# Nanobody edits against a Methylobacteriaceae phasin

A helical surface that mixes methionine, alanine and leucine with charged residues poses a double problem: a binder has to fit the nonpolar patches closely without stranding the nearby charges away from water. The target here was such a surface on a phasin protein from Methylobacteriaceae, possibly a single domain of it, and the binder was a 118-residue nanobody. All structures and binding outcomes on this page came from computation rather than experiment.

Target sequence: MSVETLRQQGADACRAYFAELGDDFTELTAAGRGDMVMMALTARAITSASEAVGIHDAANMQTFAEGFVKQANAEIQVLRGKLLITPTLNRCRTL

Starting nanobody: QVQLQESGGGLVQPGGSLRLSCAASGSFGDDDVLGWYRQVPGKERELVATIFKFGFAIFADSARGRFTISRGNAKNTVYLQMNNLKPEDTAVYYCWSISPRGRLIPTWGQGTQVTVSS

Co-folded model of the target and the binder:
């Protein structure tokens, strides 16, 4: 299995996790707890990597986890971008 | 539901050491995360260290190289060994847990005071 394919598997596992728990990630990020989101993502990355390649294959574990973490950072930046514009939503209710 | 109980805080001189303990009870799962946050009055809680499945750990930059985190024999106890303590390490230290499965609701202990002063 190529390094690029394995990184993509890590990224796909991350996307699946966000699809599973997207509302929770949004709630925690909005509460200023992006750090807890990162800890939960790290825990899932470790479990997902071990199931995909096994704990004894350190190089492939790392490659999978790199793909997962890169995707996680991208997903979090999108959430933070959304939250920066959220305070203007309530202005429309006064019209 | 998980319950967390901290112990081991206290007063210590700069350069000294303390070991904090956290015992988890209740429905604690294999992939559940255990770790430590700390809070200085007037500031938000900040991560100190977290331990994961298979012994992987993450440390805040301020803790790296001075603190270690480990699990006890029962796997539901975590220890924070704090060495070369500095006055800026003075805070309430909270054990915390989160499950990566199901709803992402953190659990906190009651906190233990660590004071580093001459």
């Amino acid at each position: 299995m190529s390094v690029e394919t394995l990184r993509q598997q890590g990224a796909d596992a991350c996307r699946a996790y966000f699809a599973e728990l997207g509302d929770d990630f949004t709630e925690l990020t909005a509460a200023g707890r992006g750090d807890m989101v990162m800890m939960a993502l790290t825990a899932r990355a470790i479990t997902s990597a071990s199931e995909a390649v096994g704990i004894h294959d350190a190089a492939n574990m790392q490659t999978f986890a790199e793909g997962f973490v890169k995707q996680a950072n991208a997903e979090i930046q999108v959430l933070r971008g959304k939250l920066l514009i959220t305070p203007t939503l309530n202005r429309c209710r006064t019209l | 539901q998980v319950q967390l109980q901290e112990s081991g805080g206290g007063l210590v001189q700069p350069g000294g050491s303390l070991r904090l303990s956290c015992a988890a009870s209740g429905s604690f799962g294999d992939d559940d995360v255990l770790g430590w946050y700390r809070q200085v009055p007037g500031k938000e809680r900040e991560l100190v260290a977290t331990i994961f499945k298979f012994g992987f750990a993450i440390f805040a930059d301020s803790a790296r190289g001075r603190f270690t985190i480990s699990r006890g024999n029962a796997k539901n106890t975590v220890y924070l060994q704090m060495n070369n303590l500095k006055p800026e390490d003075t805070a309430v230290y909270y054990c915390w847990s989160i499950s990566p499965r199901g709803r992402l609701i953190p659990t906190w202990g009651q906190g233990t005071q660590v004071t580093v002063s001459s």

Numbering runs sequentially along each chain, without an antibody scheme. Target residues are marked as such, and all others are the nanobody's.

In the starting model, CDR2 laid Phe52, Phe54 and Phe56 along the target, with Phe52 covering target Met39, Thr42, Ala43 and Ile46. From CDR3, Leu104 sat among target Leu21, Phe25, Leu28 and Ala40, and Pro106 rested against target Met36. Each round edited the best design so far and was compared with it.

## Round 1: Pro106 to Glu

This CDR3 edit raised the predicted affinity. Glu106 kept the proline's contact with target Met36 and added a salt bridge to target Arg33. Glutamate can offer its methylene groups to a nonpolar neighbour while its tip pairs with a positive charge, which probably explains the gain. The edit was carried forward.

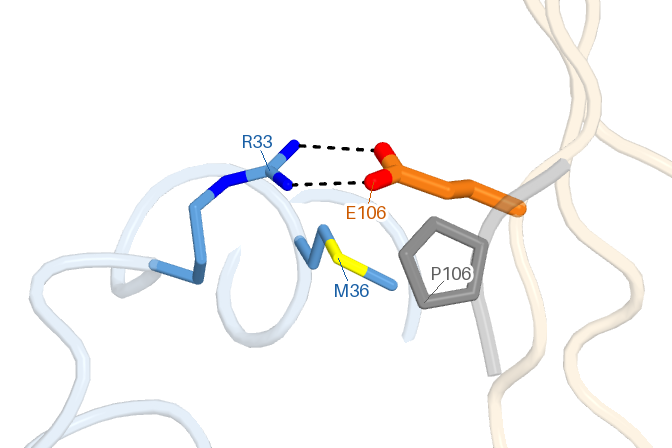
Pro106 to Glu near target Arg33 and Met36, with the old side chain gray, the new one orange and target residues blue, as in all close-ups. Dashes in these pictures mark polar contacts in a single prediction; the text goes by what most predictions agree on, which may be fewer bonds.

## Round 2: Asp31 to Val, Phe54 to Pro, Leu104 to Tyr

With these edits in CDR1, CDR2 and CDR3 respectively, the design ranked far lower and was dropped. It had no reliable modelled pose, so its contacts were unknown. Asp31 had only grazed the target, whereas Phe54 had covered target Ile46, Ser50 and Ile55, and Leu104 had occupied a nonpolar patch. Disturbing either could have been costly.

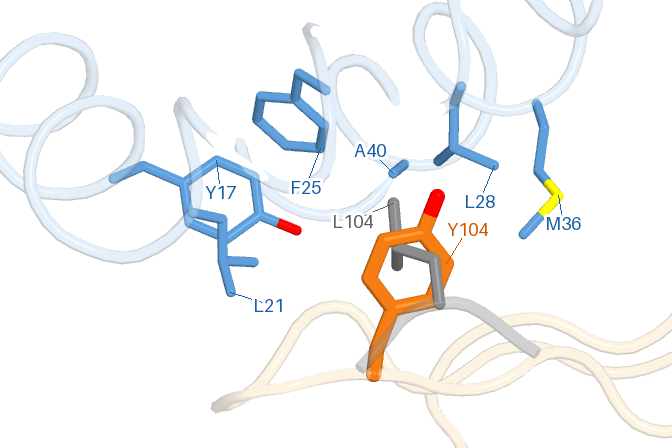
Leu104 to Tyr, with target Tyr17, Leu21, Phe25, Leu28, Met36 and Ala40.

## Round 3: Lys53 to Pro, Pro100 to Thr, Arg101 to Ser

Together, these edits were predicted to be helpful, and all were kept. In CDR2, Lys53 had hardly reached the target, but Pro53 nestled against target Ala43 and Thr47. In CDR3, Thr100 met target Ala40, where the proline had touched target Ala43 and made a backbone hydrogen bond to target Tyr17. Neither residue at 101 made a steady contact. Compact side chains may suit this alanine-rich stretch, though no single edit could take the credit.

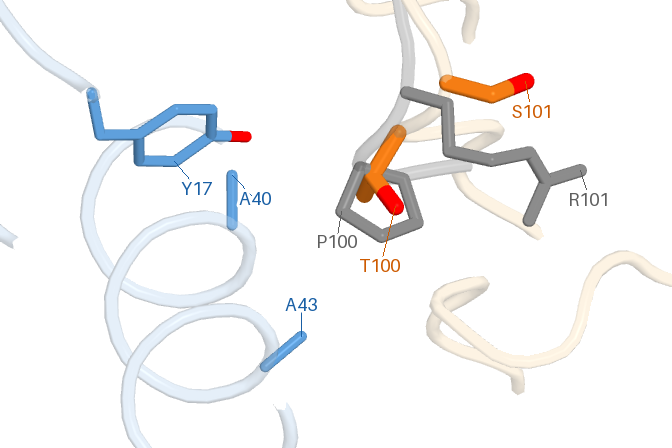
Pro100 to Thr and Arg101 to Ser, with target Tyr17, Ala40 and Ala43.

## Round 4: Arg103 to Lys, Leu104 to Ile

These CDR3 edits left the predicted affinity about the same and were not kept. Lys103 stayed as peripheral as the arginine. Ile104 retained the backbone hydrogen bond to target Asp24 and contact with target Phe25 and Leu28, trading target Ala40 for Leu21. The patch apparently accepted another aliphatic side chain of equal size.

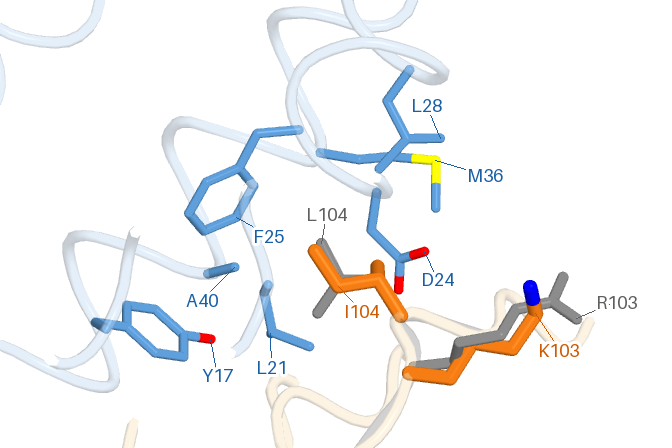
Arg103 to Lys and Leu104 to Ile, with target Leu21, Asp24, Phe25, Leu28 and Ala40.

## Round 5: Val33 to Phe, Phe52 to Val

The modelled interaction got much weaker with this pair, which was discarded. In CDR2, Val52 reached only target Ile46, giving up the ring's contacts with target Met39, Thr42 and Ala43. In CDR1, Phe33 touched target Ala43 instead of Met39. Moving the aromatic ring between loops did not appear to replace its broad coverage of the helix.

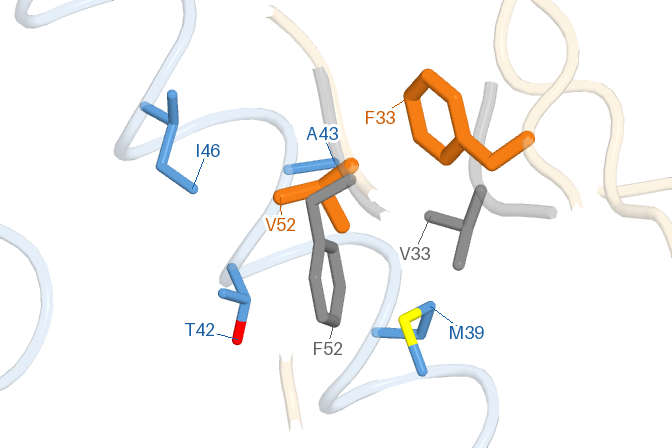
Val33 to Phe and Phe52 to Val, with target Met39, Thr42, Ala43 and Ile46.

## Round 6: Gly29 to Pro, Ile98 to Leu

This variant was predicted to bind better and became the best design so far. Position 29 in CDR1 had no steady contact before or after. In CDR3, Leu98 kept the isoleucine's contact with target Met36 but lost target Met39, while the Thr100 backbone gained a hydrogen bond to target Arg44. Proline may have stiffened CDR1, or leucine may have let CDR3 settle, but the contacts did not decide the matter.

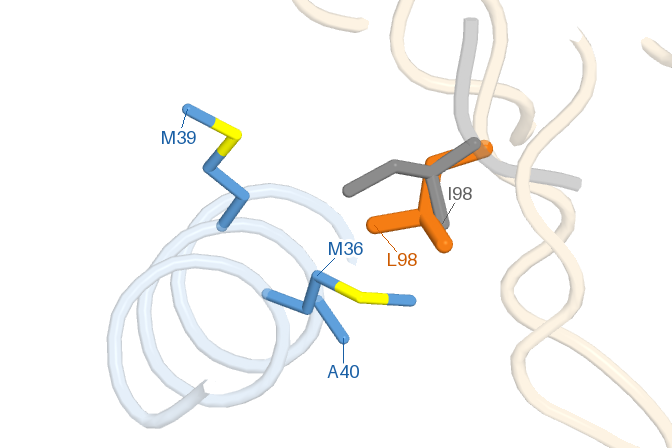
Ile98 to Leu, with target Met36, Met39 and Ala40.

## Round 7: Val33 to Trp

This CDR1 edit was predicted to be harmful and was not kept. Valine had simply touched target Met39, while tryptophan also reached target Thr42 and Ala43 and hydrogen-bonded to the target Met39 backbone. However, the pose shifted, taking Phe52 off target Met39 and Thr42, and Pro53 off target Ala43. The indole seemed to compete for surface that CDR2 already covered.

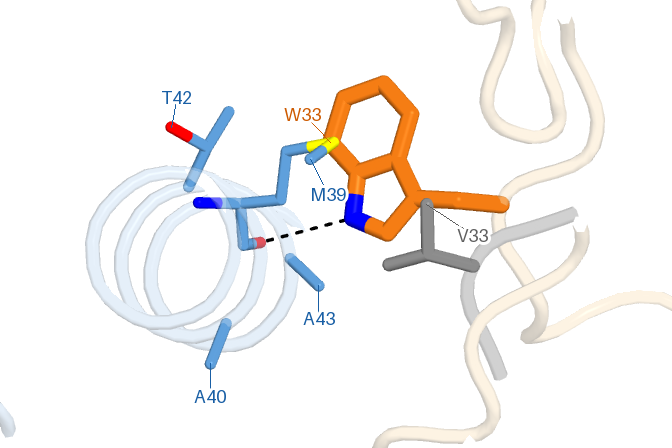
Val33 to Trp, with target Met39, Ala40, Thr42 and Ala43.

## Round 8: Pro53 to Trp

Predicted affinity was far lower after this CDR2 edit, so proline stayed. Trp53 lay against target Ser50 instead of target Ala43 and Thr47. Over in CDR3, the hydrogen bonds from Thr100 and Ser101 to target Arg44 disappeared. The ring was probably too large for the proline's place on the helix.

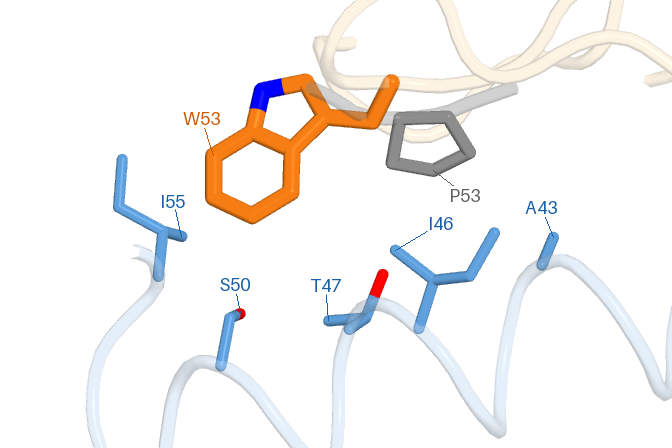
Pro53 to Trp, with target Ala43, Ile46, Thr47, Ser50 and Ile55.

## Round 9: Thr100 to Ser

The design ranked lower with this CDR3 edit, which was dropped. Threonine had contacted target Ala40 while its backbone hydrogen-bonded to target Tyr17 and Arg44; serine only brushed the latter two. The bonds from Ser101 to target Arg44 and from the Gly102 backbone to target Glu20 also went. Serine lacks only a methyl group, so that small piece of packing may have steadied the whole segment.

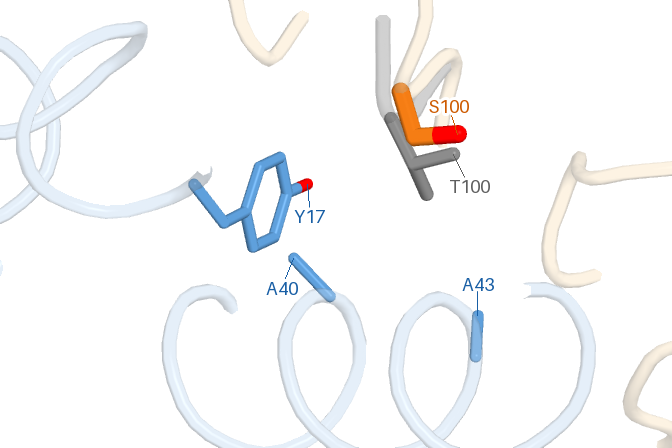
Thr100 to Ser, with target Tyr17, Ala40 and Ala43.

## Round 10: Pro53 to Lys, Phe54 to Gly, Thr100 to Pro

This combination was predicted to bind worse and was set aside. Lys53 and Gly54 only skimmed the target, forfeiting much of CDR2's packing. Pro100 kept the backbone bond to target Tyr17 but not to target Arg44, and moved from target Ala40 to Ala43. With two reversions and a lost aromatic ring arriving together, the cost could not be apportioned.

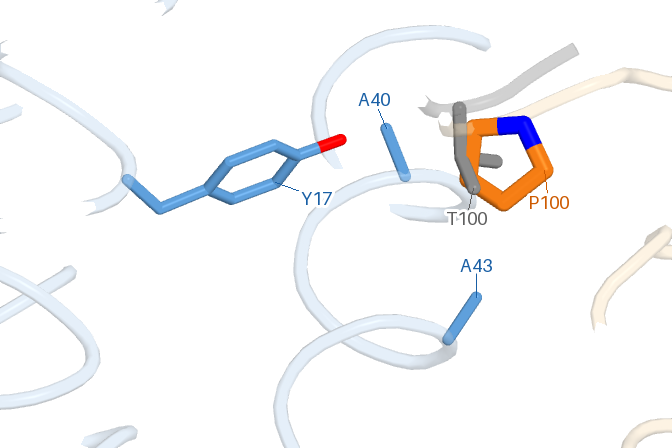
Thr100 to Pro, with target Tyr17, Ala40 and Ala43.

## Round 11: Asp31 to Glu, Trp96 to Thr, Gly102 to Thr

These edits were predicted to be harmless but brought no gain, and none was kept. Glu31 remained at the fringe, like the aspartate. Thr96 lost the tryptophan's contact with target Met39, suggesting that this CDR3 contact was dispensable. Thr102 preserved the hydrogen bond to target Glu20, which used the backbone and so needed no particular side chain.

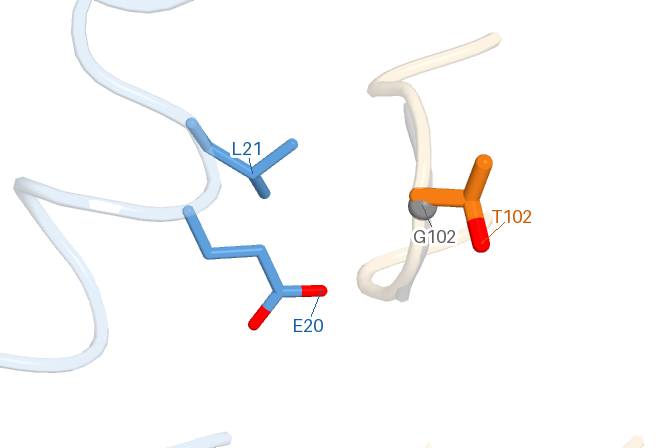
Gly102 to Thr, with target Glu20 and Leu21.

## Round 12: Asp31 to Thr, Pro53 to Gly, Thr100 to Val

The modelled interaction got weaker with these three edits, which were rejected. Thr31 gained contact with target Thr47, but Gly53 lost the proline's fit against target Ala43 and Thr47. Val100 still met target Ala40, without the backbone bonds to target Tyr17 and Arg44. Either loss could have contributed.

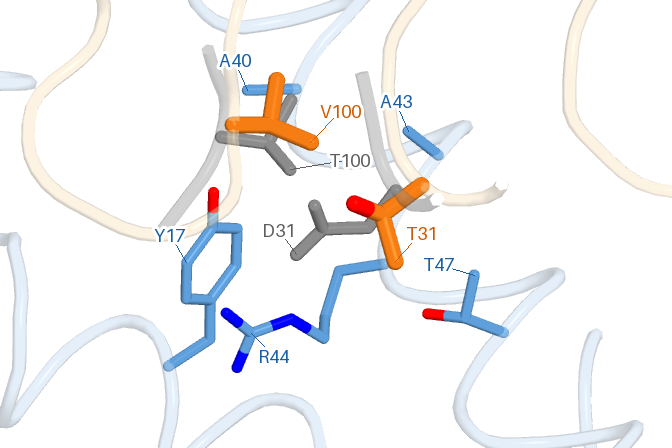
Asp31 to Thr and Thr100 to Val, with target Tyr17, Ala40, Ala43, Arg44 and Thr47.

## Round 13: Thr50 to Ser, Phe54 to Ser, Leu104 to Lys

This variant ranked far lower and went no further. Its placement on the target was too uncertain to read contacts from. Thr50 in CDR2 had been marginal, but the other edits replaced well-seated hydrophobic residues with polar ones. Burying lysine's charge among target Leu21, Phe25 and Leu28 would plausibly be expensive.

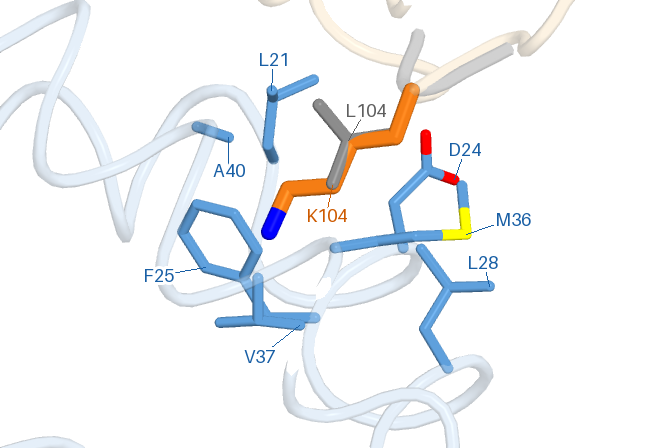
Leu104 to Lys, laid onto the earlier design's pose, with target Leu21, Asp24, Phe25, Leu28, Met36, Val37 and Ala40.

## Round 14: Phe54 to Ile, Ser101 to Gly, Leu104 to Phe

Predicted affinity fell sharply with this set, and it was dropped. Ile54 held target Ile46 and Ile55 but lost target Ser50. Gly101 gave up the serine's hydrogen bond to target Arg44. Phe104 covered the leucine's patch but no longer bonded through its backbone to target Asp24, and Thr100 and Gly102 lost backbone bonds too. A bulkier ring or a more flexible glycine may have unseated CDR3.

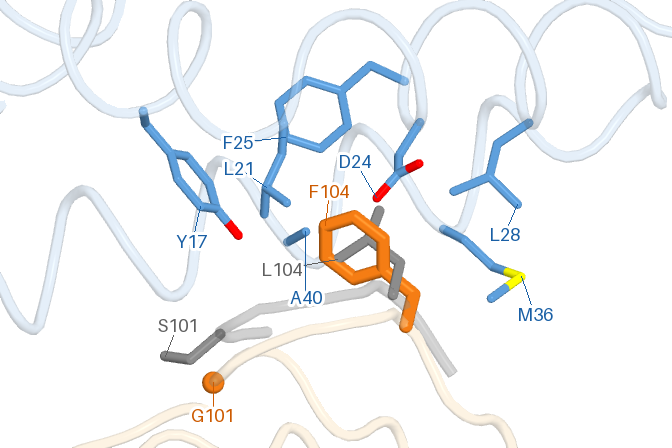
Ser101 to Gly and Leu104 to Phe, with target Tyr17, Leu21, Asp24, Phe25, Leu28 and Ala40.

## Round 15: Phe56 to Ile, Thr100 to Val, Gly102 to Arg

The design ranked about the same with these edits, which were not adopted. Ile56 kept target Ile46 and lost target Ile55. Arg102 retained the backbone bond to target Glu20. Val100 contacted target Ala40 and Ala43 and kept the backbone bond to target Tyr17, though not to target Arg44. Since valine resembles threonine in shape, branching may have mattered more here than the hydroxyl.

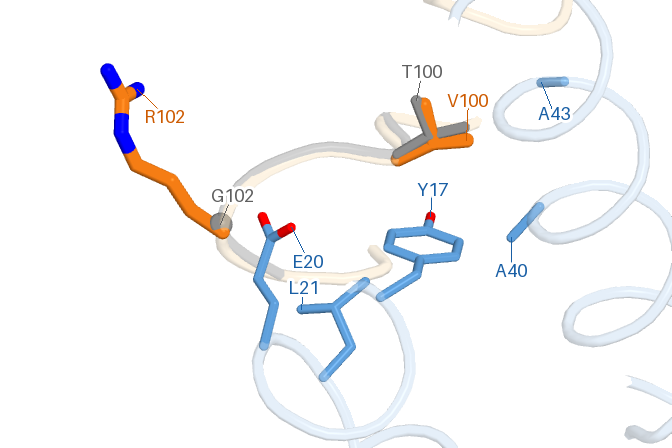
Thr100 to Val and Gly102 to Arg, with target Tyr17, Glu20, Leu21, Ala40 and Ala43.

## Round 16: Phe54 to Ile

Alone, this CDR2 edit was predicted to be harmless, and phenylalanine stayed. Isoleucine again held target Ile46 and Ile55 without target Ser50, so a sizeable aliphatic side chain seemed sufficient. This pointed to Ser101 to Gly, Leu104 to Phe or both as the source of the drop in round 14.

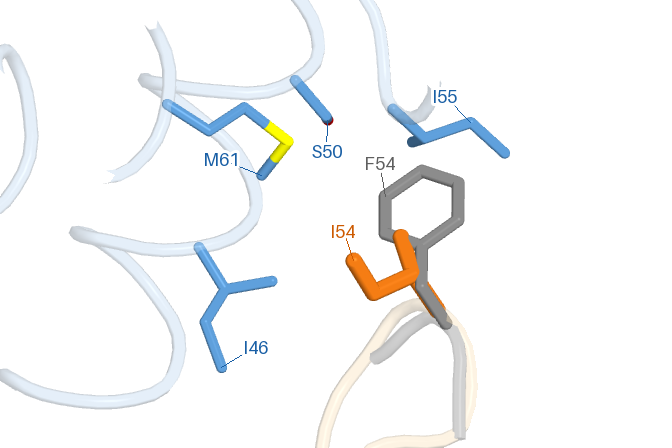
Phe54 to Ile, with target Ile46, Ser50, Ile55 and Met61.

## Round 17: Phe56 to Leu, Leu98 to Phe, Gly102 to Asp

The modelled interaction was essentially unchanged, and these edits were not kept. Leu56 retained only target Ile46. Phe98 extended beyond target Met36 to target Met39 and Ala40, while Val33 and Thr100 lost their contacts with those residues. Asp102 replaced the backbone bond to target Glu20 with a close approach of like charges. Gains and losses may have cancelled.

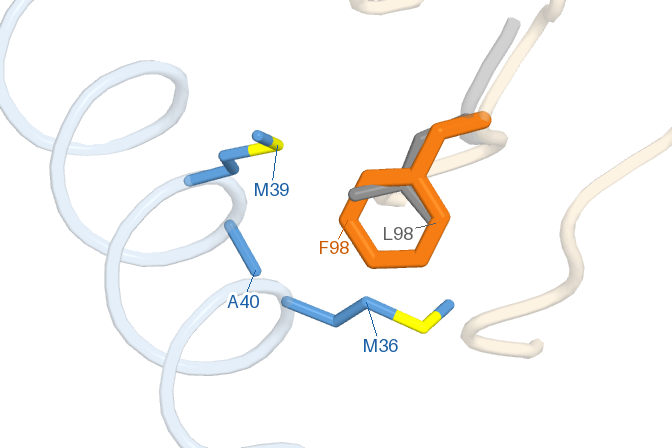
Leu98 to Phe, with target Met36, Met39 and Ala40.

## Round 18: Asp31 to Arg, Glu106 to Arg

These charge reversals were predicted to be harmful and were discarded. Arg31 formed a salt bridge with target Glu51 and a hydrogen bond to target Thr47, but sat near target Arg44. Arg106 paired with target Asp35 but faced target Arg33, the glutamate's former partner. Residues 100 to 102 lost their bonds to target Arg44 and Glu20. Repulsion and a disturbed CDR3 probably outweighed the new salt bridges.

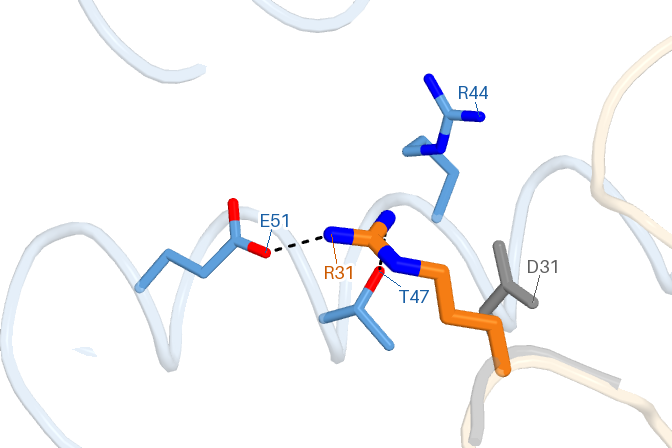
Asp31 to Arg, with target Arg44, Thr47 and Glu51.

## Round 19: Val33 to Trp, Ser101 to Asn

This pair was predicted to bind far worse and was not kept. Trp33 spread from target Met39 to target Ala40 and Ala43, and the pose shifted again, pulling Pro53 off target Ala43 and Leu98 off target Met36. Asn101 lost the serine's bond to target Arg44. The drop exceeded that for tryptophan alone in round 7, suggesting that asparagine added a cost of its own.

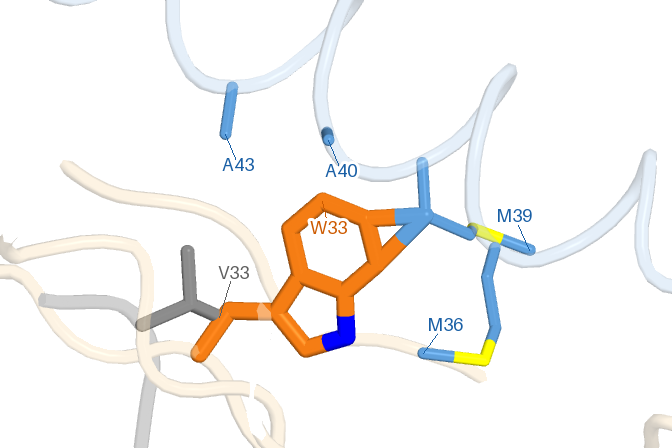
Val33 to Trp, with target Met36, Met39, Ala40 and Ala43.

## The resulting design

The best design overall came from round 6. It carried Gly29 to Pro, Lys53 to Pro, Ile98 to Leu, Pro100 to Thr, Arg101 to Ser and Pro106 to Glu. It ranked far higher than the start, with a confidently predicted interface.

Final nanobody: QVQLQESGGGLVQPGGSLRLSCAASGSFPDDDVLGWYRQVPGKERELVATIFPFGFAIFADSARGRFTISRGNAKNTVYLQMNNLKPEDTAVYYCWSLSTSGRLIETWGQGTQVTVSS

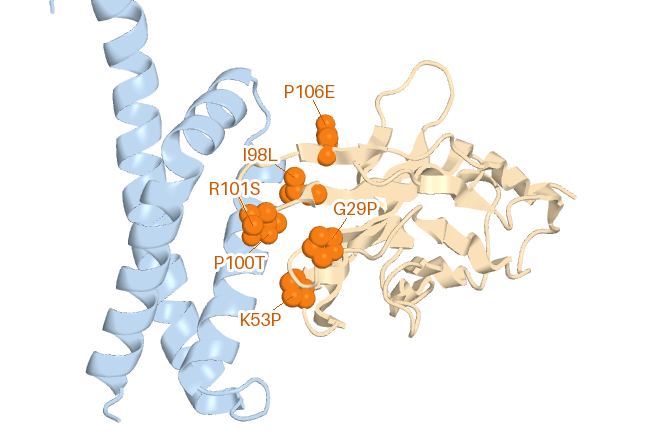
The whole final complex, with the target pale blue, the nanobody pale orange and side chains that differ from the start as orange spheres.

## What this target wants from a binder

The predictions favored close nonpolar packing along the target helix from Met36 to Thr47. Phe52 covered its centre, flanked by compact Val33 and Pro53, and tryptophan was disfavored at both flanking positions. Position 54 accepted phenylalanine or isoleucine, and position 56 appeared to tolerate aliphatic replacements.

In CDR3, the models favored leucine or isoleucine at 104, against target Leu21, Phe25 and Leu28. Every variant with an aromatic or charged residue there ranked far lower, although each carried other edits. A small branched residue at 100, against target Ala40, and serine at 101 accompanied the hydrogen bonds to target Tyr17, Glu20 and Arg44. Glutamate at 106 was favored beside target Arg33, while positions 96 and 102 seemed permissive.

The predictions argued against positive charges beside target Arg33 and Arg44, and against bulky side chains that gained contacts by displacing well-seated neighbours.